Side-chain replacements in a minibinder against quinol monooxygenase YgiN

The target was quinol monooxygenase YgiN from Actinomycetes.

Target sequence: MSLTVIAVFDAARGKEDALRTALEAMIEPSLEEPGCLAYQPYVDPSRPGSMVIIEEWTGRDALERHFGTPHFRHVARELETLLSRPFSLRHLTDAGTPPAGQVRALRGRGREEREENEGKARGRGRGW

Starting binder sequence: GPSPADLAIKISYENGETEIVIDFAALKDPELRRAAEEQVRRLAPNPEEAEFILRIIEKMRRAA

Backbone model:
């Protein structure tokens, strides 16, 4: 029933401490949200500019509301200059979804995995 | 049109997981946002997932 989310953030060069500070400020306000079950940041010791937040929410509606909070809006503005590449969210595709193997067979294994996540443009609507 | 590397949101499905890559700067460009929304509708495994991701796009747009 709960939704597990893994968010990955990679700091721009020289912005590692600022990114950590910005993301740490999210912890307590996020835990206070009614649908937040867990909000736990981790730093990769071999990659000090990489920070991962492991989150658990009561459902999709709770996660959607999280992105509308003042604390998320504040950090979103800071992230535009703090990241070396766009951040990512991963979550399980659940109830009502065909088995992944059948979906991949019908749709050719996900549409864009070819190059969509590479930081060639860094990464918006043109060679930014 | 914009290349896939320029989209405001990129989506992939693998091993029962959905990965969404979000570029706040690209969300400010209406053309790039529209292209990402179209890709979400095309690639999502079902309508509920598509609607969920589209609502996230709107929240992120308002935050940026």
């Amino acid at each position: 029933m709960s939704l597990t989310v893994i968010a990955v953030f990679d700091a721009a060069r020289g912005k590692e401490d600022a990114l950590r500070t910005a993301l740490e400020a999210m912890i307590e306000p996020s835990l206070e949200e009614p649908g937040c079950l867990a909000y736990q940041p981790y730093v990769d010791p071999s990659r000090p500019g990489s920070m991962v937040i492991i989150e658990e929410w009561t459902g999709r509606d709770a996660l959607e509301r999280h992105f509308g909070t003042p604390h998320f809006r504040h950090v979103a503005r800071e992230l535009e200059t703090l990241l070396s590449r766009p951040f990512s969210l991963r979550h399980l595709t659940d109830a009502g979804t065909p088995p992944a193997g059948q979906v991949r067979a019908l749709r050719g294994r996900g549409r864009e995995e070819r190059e969509e996540n590479e930081g060639k443009a860094r990464g918006r609507g043109r060679g930014w | 049109g914009p290349s896939p590397a320029d989209l405001a949101i990129k989506i992939s499905y693998e091993n029962g997981e959905t990965e969404i890559v979000i570029d706040f700067a690209a969300l400010k460009d209406p053309e790039l946002r529209r292209a990402a929304e179209e890709q979400v509708r095309r690639l999502a495994p079902n309508p509920e997932e598509a609607e969920f991701i589209l609502r996230i796009i709107e929240k992120m747009r308002r935050a940026a």

All structures and binding effects reported here were predicted by computation, and none were measured.

The first design carried F24L in helix 1 of the binder and was predicted to engage the target far less tightly than the starting sequence. Phe24 had rested against a largely hydrophobic patch formed by target Phe72, Ala76, Leu79, Glu80 and Phe87. The smaller leucine may have covered this patch less well, but the variant could not be placed reliably on the target, so the cause was uncertain. The starting sequence remained the current lead.

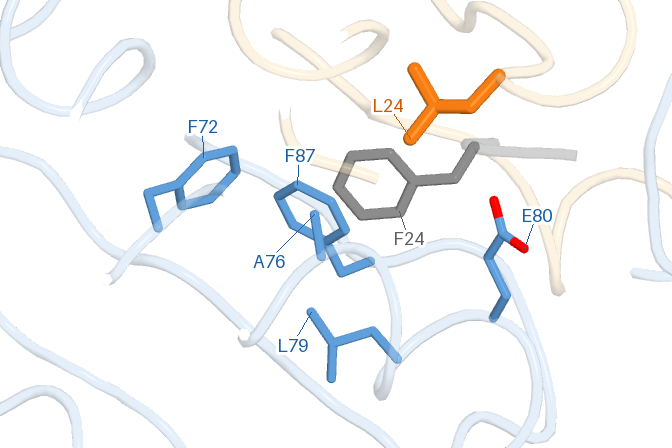
F24L beside target Phe72, Ala76, Leu79, Glu80 and Phe87, with the old side chain in gray, the new one in orange and target residues in blue. Only one of the repeated predictions is pictured each time, with dashes for its possible hydrogen bonds; only those that persist from model to model count as bonds in the text.

The design combining E19R in strand 2 with A26D in helix 1 performed far worse than the current lead in the predictions. Binder Glu19 had lain against target Ser88 and Arg90, whereas Ala26 had no stable contact, and the variant found no dependable binding position. An arginine facing target Arg90 could have been repelled, although the two replacements were not separated. Neither was kept.

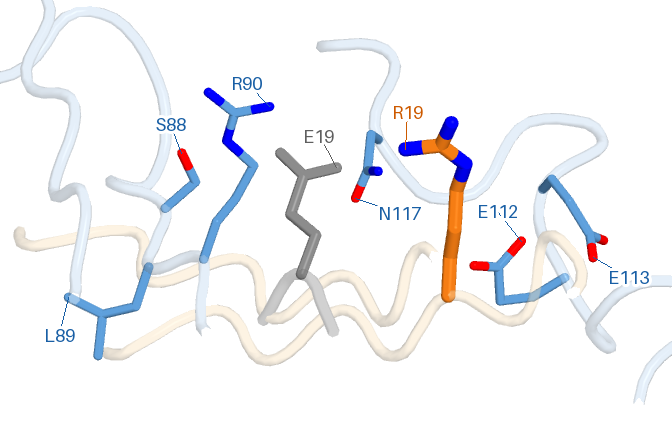
E19R near target Ser88, Leu89 and Arg90.

With I20L in strand 2, affinity was estimated to be higher than that of the current lead. Both residues made a backbone hydrogen bond to target Leu89, part of the pairing between this binder strand and a target strand. The binder shifted, however: its Glu17 settled against target Arg90, its Glu19 formed a salt bridge with that arginine, and its Lys59 formed one with target Glu64. The benefit may therefore have come from a better seating of the whole binder. I20L was carried forward.

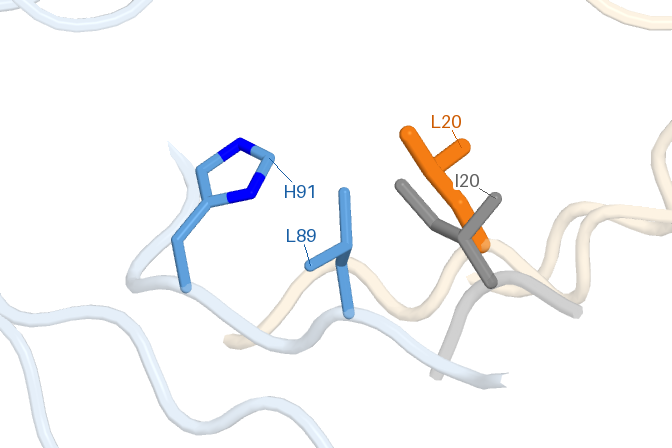
I20L beside target Leu89 and His91.

E14D, in strand 1, produced weaker predicted binding. Binder Glu14 had formed a salt bridge with Arg109 in the target's highly charged tail, whereas Asp14 held no lasting contact and the binder moved. Aspartate keeps the charge but is one methylene shorter, and probably lacked the reach. Glu14 was retained.

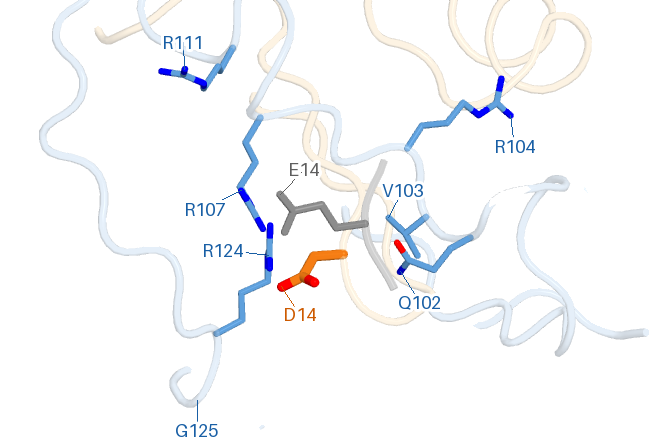
E14D with target residues including Arg104, Arg107 and Arg111.

The binder bearing E17R in strand 2 was modelled as engaging the target far less tightly than the current lead. Glu17 had lain along target Arg90, formed a salt bridge with it and made a hydrogen bond through its backbone to target Thr93. Arg17 only grazed target His91 and Thr93, and the binder was displaced. Reversing the charge likely turned attraction to Arg90 into repulsion, and the design was dropped.

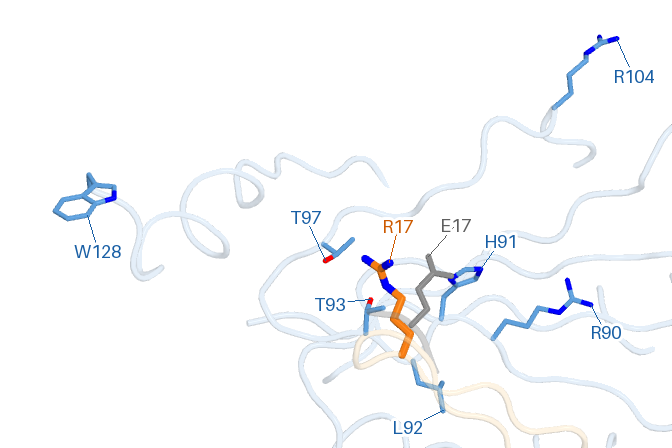
E17R near target Arg90, His91, Leu92 and Thr93.

F24L, now made in the binder carrying I20L, was predicted to perform better than the current lead. Here Phe24 touched target Ala76, Leu79 and Phe87, and Leu24 preserved those contacts, so an aliphatic side chain appeared sufficient for the patch. This design differed from the first only by I20L, which suggested that the altered seating had changed what fitted at position 24. The contacts did not explain why leucine was preferred. F24L was adopted.

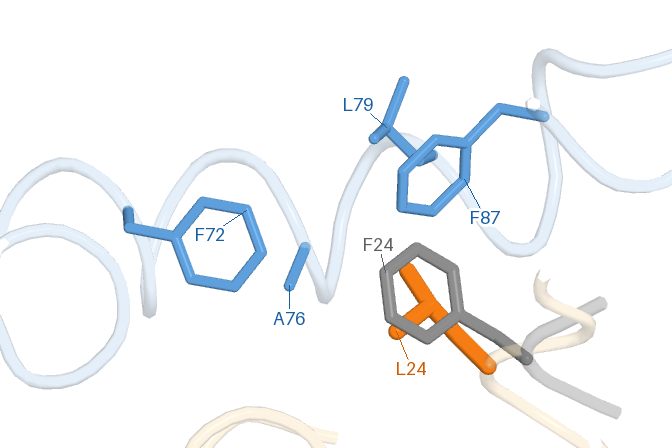
F24L among target Phe72, Ala76, Leu79 and Phe87.

For the design pairing I9V in strand 1 with E19V in strand 2, estimated affinity was higher than that of the current lead. Binder position 9 had no persistent target contact before or after. Val19 gave up the glutamate's salt bridge to target Arg90 and leaned against that residue instead. Valine favors strand geometry and can meet the aliphatic stem of an arginine, which may have helped, but the gain could not be assigned to either replacement. Both entered the current lead.

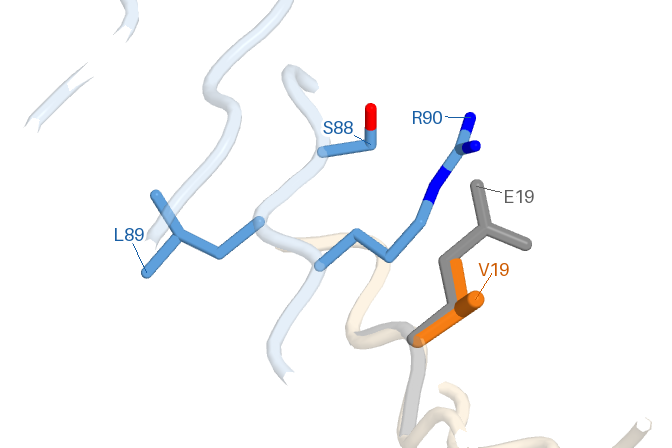
E19V beside target Ser88, Leu89 and Arg90.

N46D, in the loop before binder helix 3, weakened computed binding and was discarded. Asn46 had only brushed target Thr93, and Asp46 made no consistent contact. So small a change explained little, though the added negative charge may have been unfavorable near target Asp94.

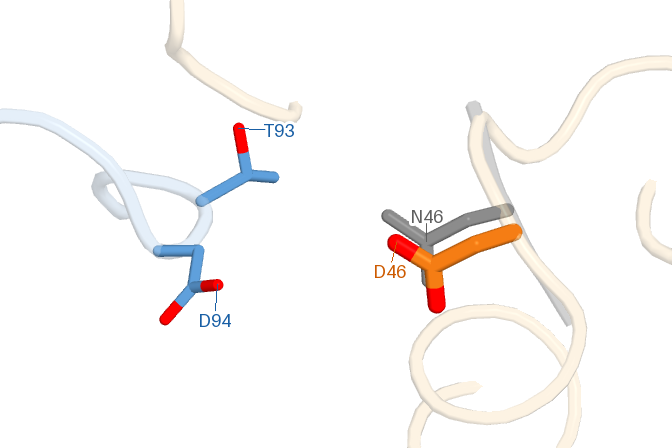
N46D near target Thr93 and Asp94.

The binder with K59R in helix 3 was expected to engage the target about as tightly as the current lead. Lys59 had lain against Glu64 and Phe67 on a target helix. Arg59 stayed against Phe67 and formed a salt bridge with Glu64, while binder Glu17 and Phe52 gained contacts with target His91 and Leu63, respectively. Either long, positive side chain seemed to suit the site, and lysine was kept.

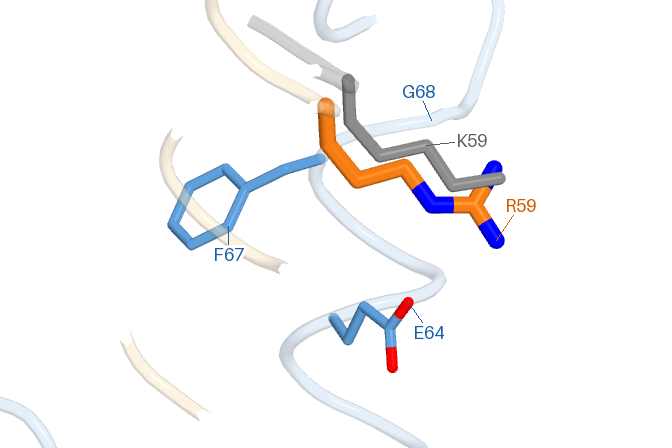
K59R beside target Glu64, Phe67 and Gly68.

The L24R design performed far worse than the current lead in the calculations. Binder Leu24 had nestled against target Ala76, Leu79 and Phe87, and with arginine there no trustworthy arrangement of the complex emerged. The cost of placing a charge against this nonpolar patch was a likely cause. Leu24 stayed.

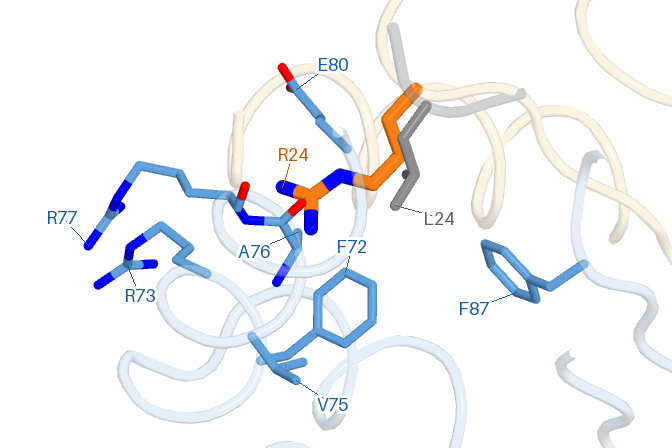
L24R with target residues including Phe72, Ala76, Glu80 and Phe87.

With Y13T in strand 1, estimated affinity was close to that of the current lead. Binder Tyr13 had touched target Thr93, and threonine lost this contact, while binder Phe52 gained one with target Leu63. The tyrosine ring thus appeared dispensable, but the replacement offered no advantage and was not adopted.

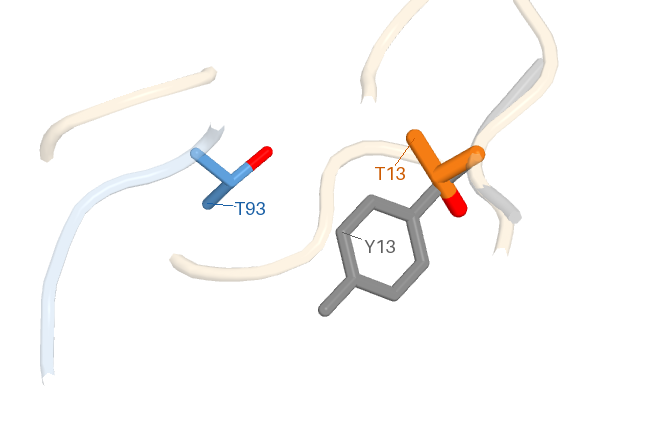
Y13T near target Thr93.

E17G led to weaker predicted binding. Binder Glu17 had rested against target Arg90 and Leu92 and formed a salt bridge with the arginine, whereas glycine only skimmed the target from Arg90 to Thr93. Binder Glu14 picked up a salt bridge to Arg90, apparently without making up for the missing side chain. Glycine may also have loosened strand 2. The current lead was unchanged.

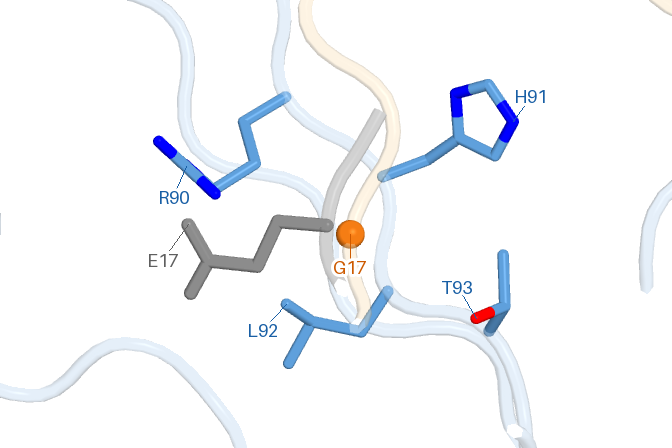
E17G beside target Arg90, His91, Leu92 and Thr93.

The binder bearing both E17D and K28L was predicted to hold the target less tightly than the current lead. Asp17 preserved the contacts with target Arg90 and Leu92, including the salt bridge. In binder helix 1, Leu28 lost the salt bridge that lysine had made with target Glu80 and formed nothing lasting in its place. That loss was a plausible cause, although a cost from the shorter aspartate could not be excluded. Neither replacement was retained.

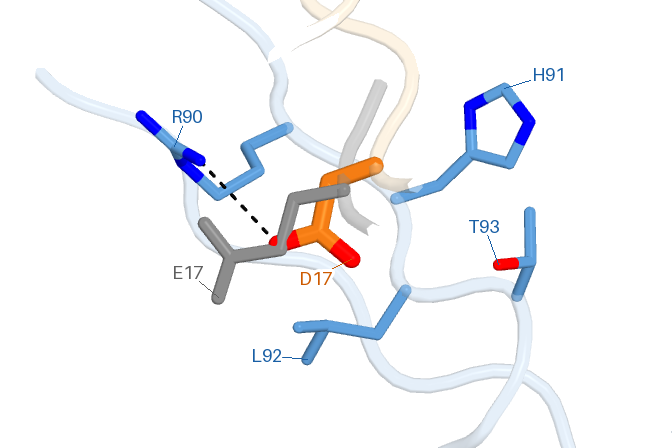
E17D beside target Arg90, His91, Leu92 and Thr93.

The design with T18Y and K28R fared worse than the current lead in the modelling. Arg28 maintained the salt bridge to target Glu80. In binder strand 2, Thr18 had sat against target His91 and hydrogen bonded to target Thr93, but Tyr18 kept only the backbone pairing with His91. Binder Glu49 and Phe52 also lost their contacts with that histidine. The bulky ring may have crowded this polar cluster, though it was not tested alone. Both replacements were set aside.

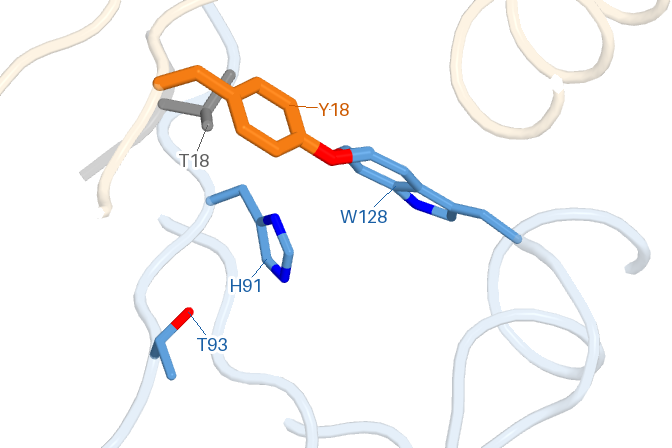
T18Y near target His91, Thr93 and Trp128.

For Y13P together with L24F, affinity was estimated to be far lower than that of the current lead. Pro13 lost the tyrosine's contact with target Thr93. Phe24 kept the leucine's contacts and reached target Phe72 and Glu80 as well, and binder Thr18 gained a backbone hydrogen bond to target His91, so added contacts did not ensure a better result. Because threonine had been tolerated at position 13, distortion of strand 1 by proline was a likelier explanation than the lost contact, but the return to phenylalanine may also have contributed. The pair was rejected.

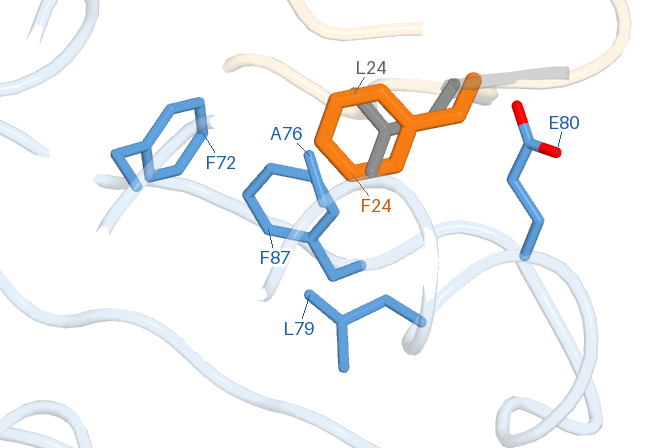
L24F among target Phe72, Ala76, Leu79, Glu80 and Phe87.

V21M, in strand 2, left predicted binding essentially unaltered. Val21 had touched target Pro86, and the longer methionine also reached target Ser88. Elsewhere, binder Asn46 and Glu49 formed hydrogen bonds to the backbone of target Asp94, and binder Glu48 came against it. These additions brought no evident benefit, and Val21 was kept.

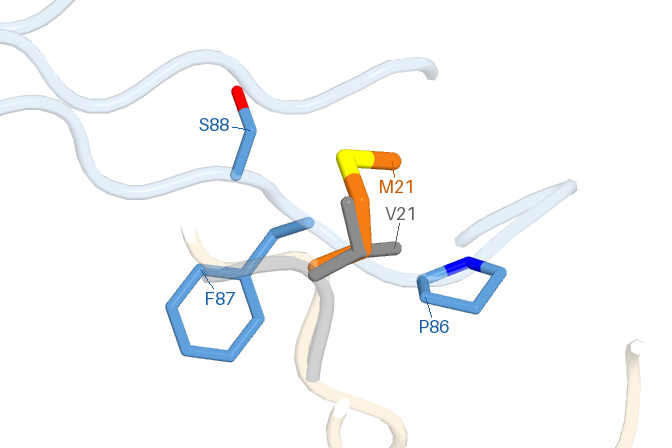
V21M beside target Pro86, Phe87 and Ser88.

The binder carrying S12A and L20I was computed to engage the target about as tightly as the current lead. Position 12, in strand 1, had no regular target contact with either residue, and Ile20 kept the backbone hydrogen bond to target Leu89. Leucine's earlier advantage may have depended on the surrounding sequence, or S12A may have offset its loss. In either case, binder Leu24 did not strictly require Leu20. Neither replacement was carried forward.

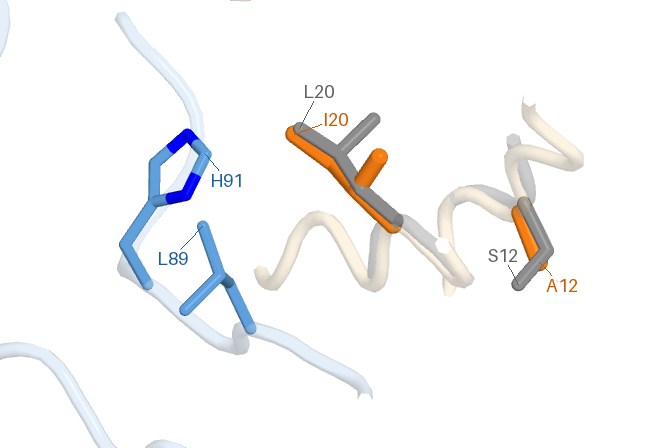
L20I and S12A with target Leu89 and His91.

G16L, in the loop entering strand 2, produced much weaker predicted binding. Gly16 had made backbone hydrogen bonds with target Thr93. With leucine, the binder shifted and these gave way to glancing contacts with target His91, Arg111 and Trp128. Glycine can adopt turn geometries that strain other residues, and probably allowed the backbone to approach Thr93. It was retained.

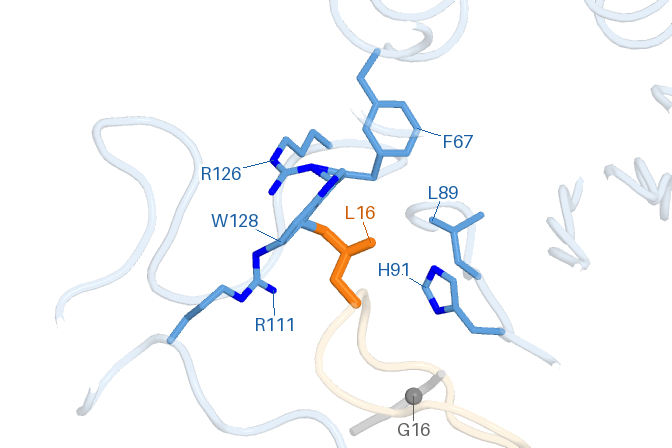
G16L with target residues including His91, Arg111 and Trp128.

The design combining Y13R with I22L was predicted to engage the target far less tightly than the current lead. Arg13 lost the contact with target Thr93. Leu22, in strand 2, kept the backbone hydrogen bond to target Phe87 and the contacts with Phe87 and Leu89, although the binder changed position. These contacts did not account for so large a loss. Added positive charge near an arginine-rich target, altered branching at position 22, or both could have been responsible. The design was not kept.

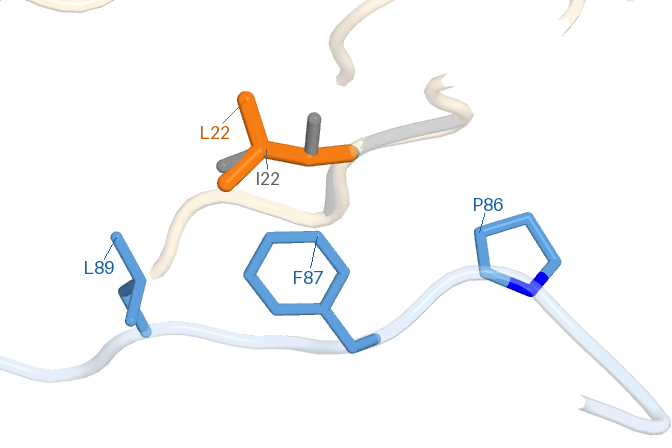
I22L beside target Pro86, Phe87 and Leu89.

The best design overall carried I9V, E19V, I20L and F24L. It was predicted to bind far better than the starting sequence, and its interface was modelled with confidence.

Final binder sequence: GPSPADLAVKISYENGETVLVIDLAALKDPELRRAAEEQVRRLAPNPEEAEFILRIIEKMRRAA

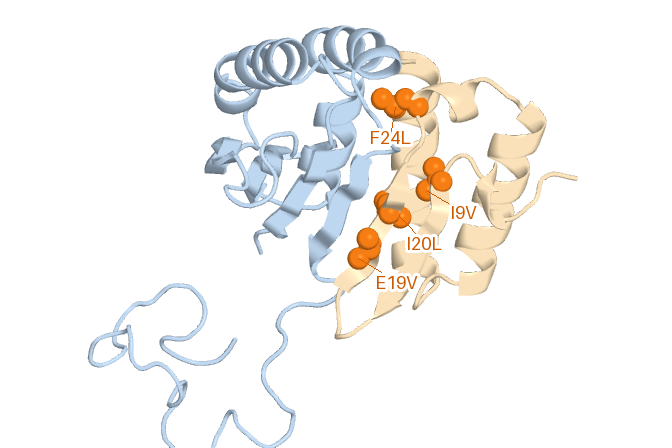
The whole final complex, with the target in pale blue, the binder in pale orange and the side chains that differ from the start as orange spheres.

Taken together, the predictions favored a binder whose residues 16 to 22 paired through the backbone with target Phe87, Leu89, His91 and Thr93. The preferred features of this stretch were glycine at 16, an acidic side chain at 17 facing target Arg90, and probably a small hydroxyl-bearing residue at 18. Aliphatic residues occupied 19 to 22, with leucine or isoleucine serving at 20 according to context and methionine tolerated at 21. Binder position 24 called for a hydrophobic side chain against target Ala76, Leu79 and Phe87, with leucine preferred only after strand 2 had changed. A positive residue at 28 paired with target Glu80.

Binder helix 3, though little tested, completed the modelled interface. Its Phe52 lay against target Arg60 and His91, and its Ile56, Met60 and Ala63 together covered target Phe67, Phe72 and Phe87. Its Glu49 and Arg55 matched the charges of target Arg60 and Glu64, and either lysine or arginine served at 59. The predictions disfavored arginine at binder positions 17 and 24, leucine at 16, glycine at 17 and aspartate at 14 or 46. On the weaker evidence of paired replacements, they also argued against proline in strand 1, a bulky ring at 18, a positive charge at 19 and loss of the charge at 28.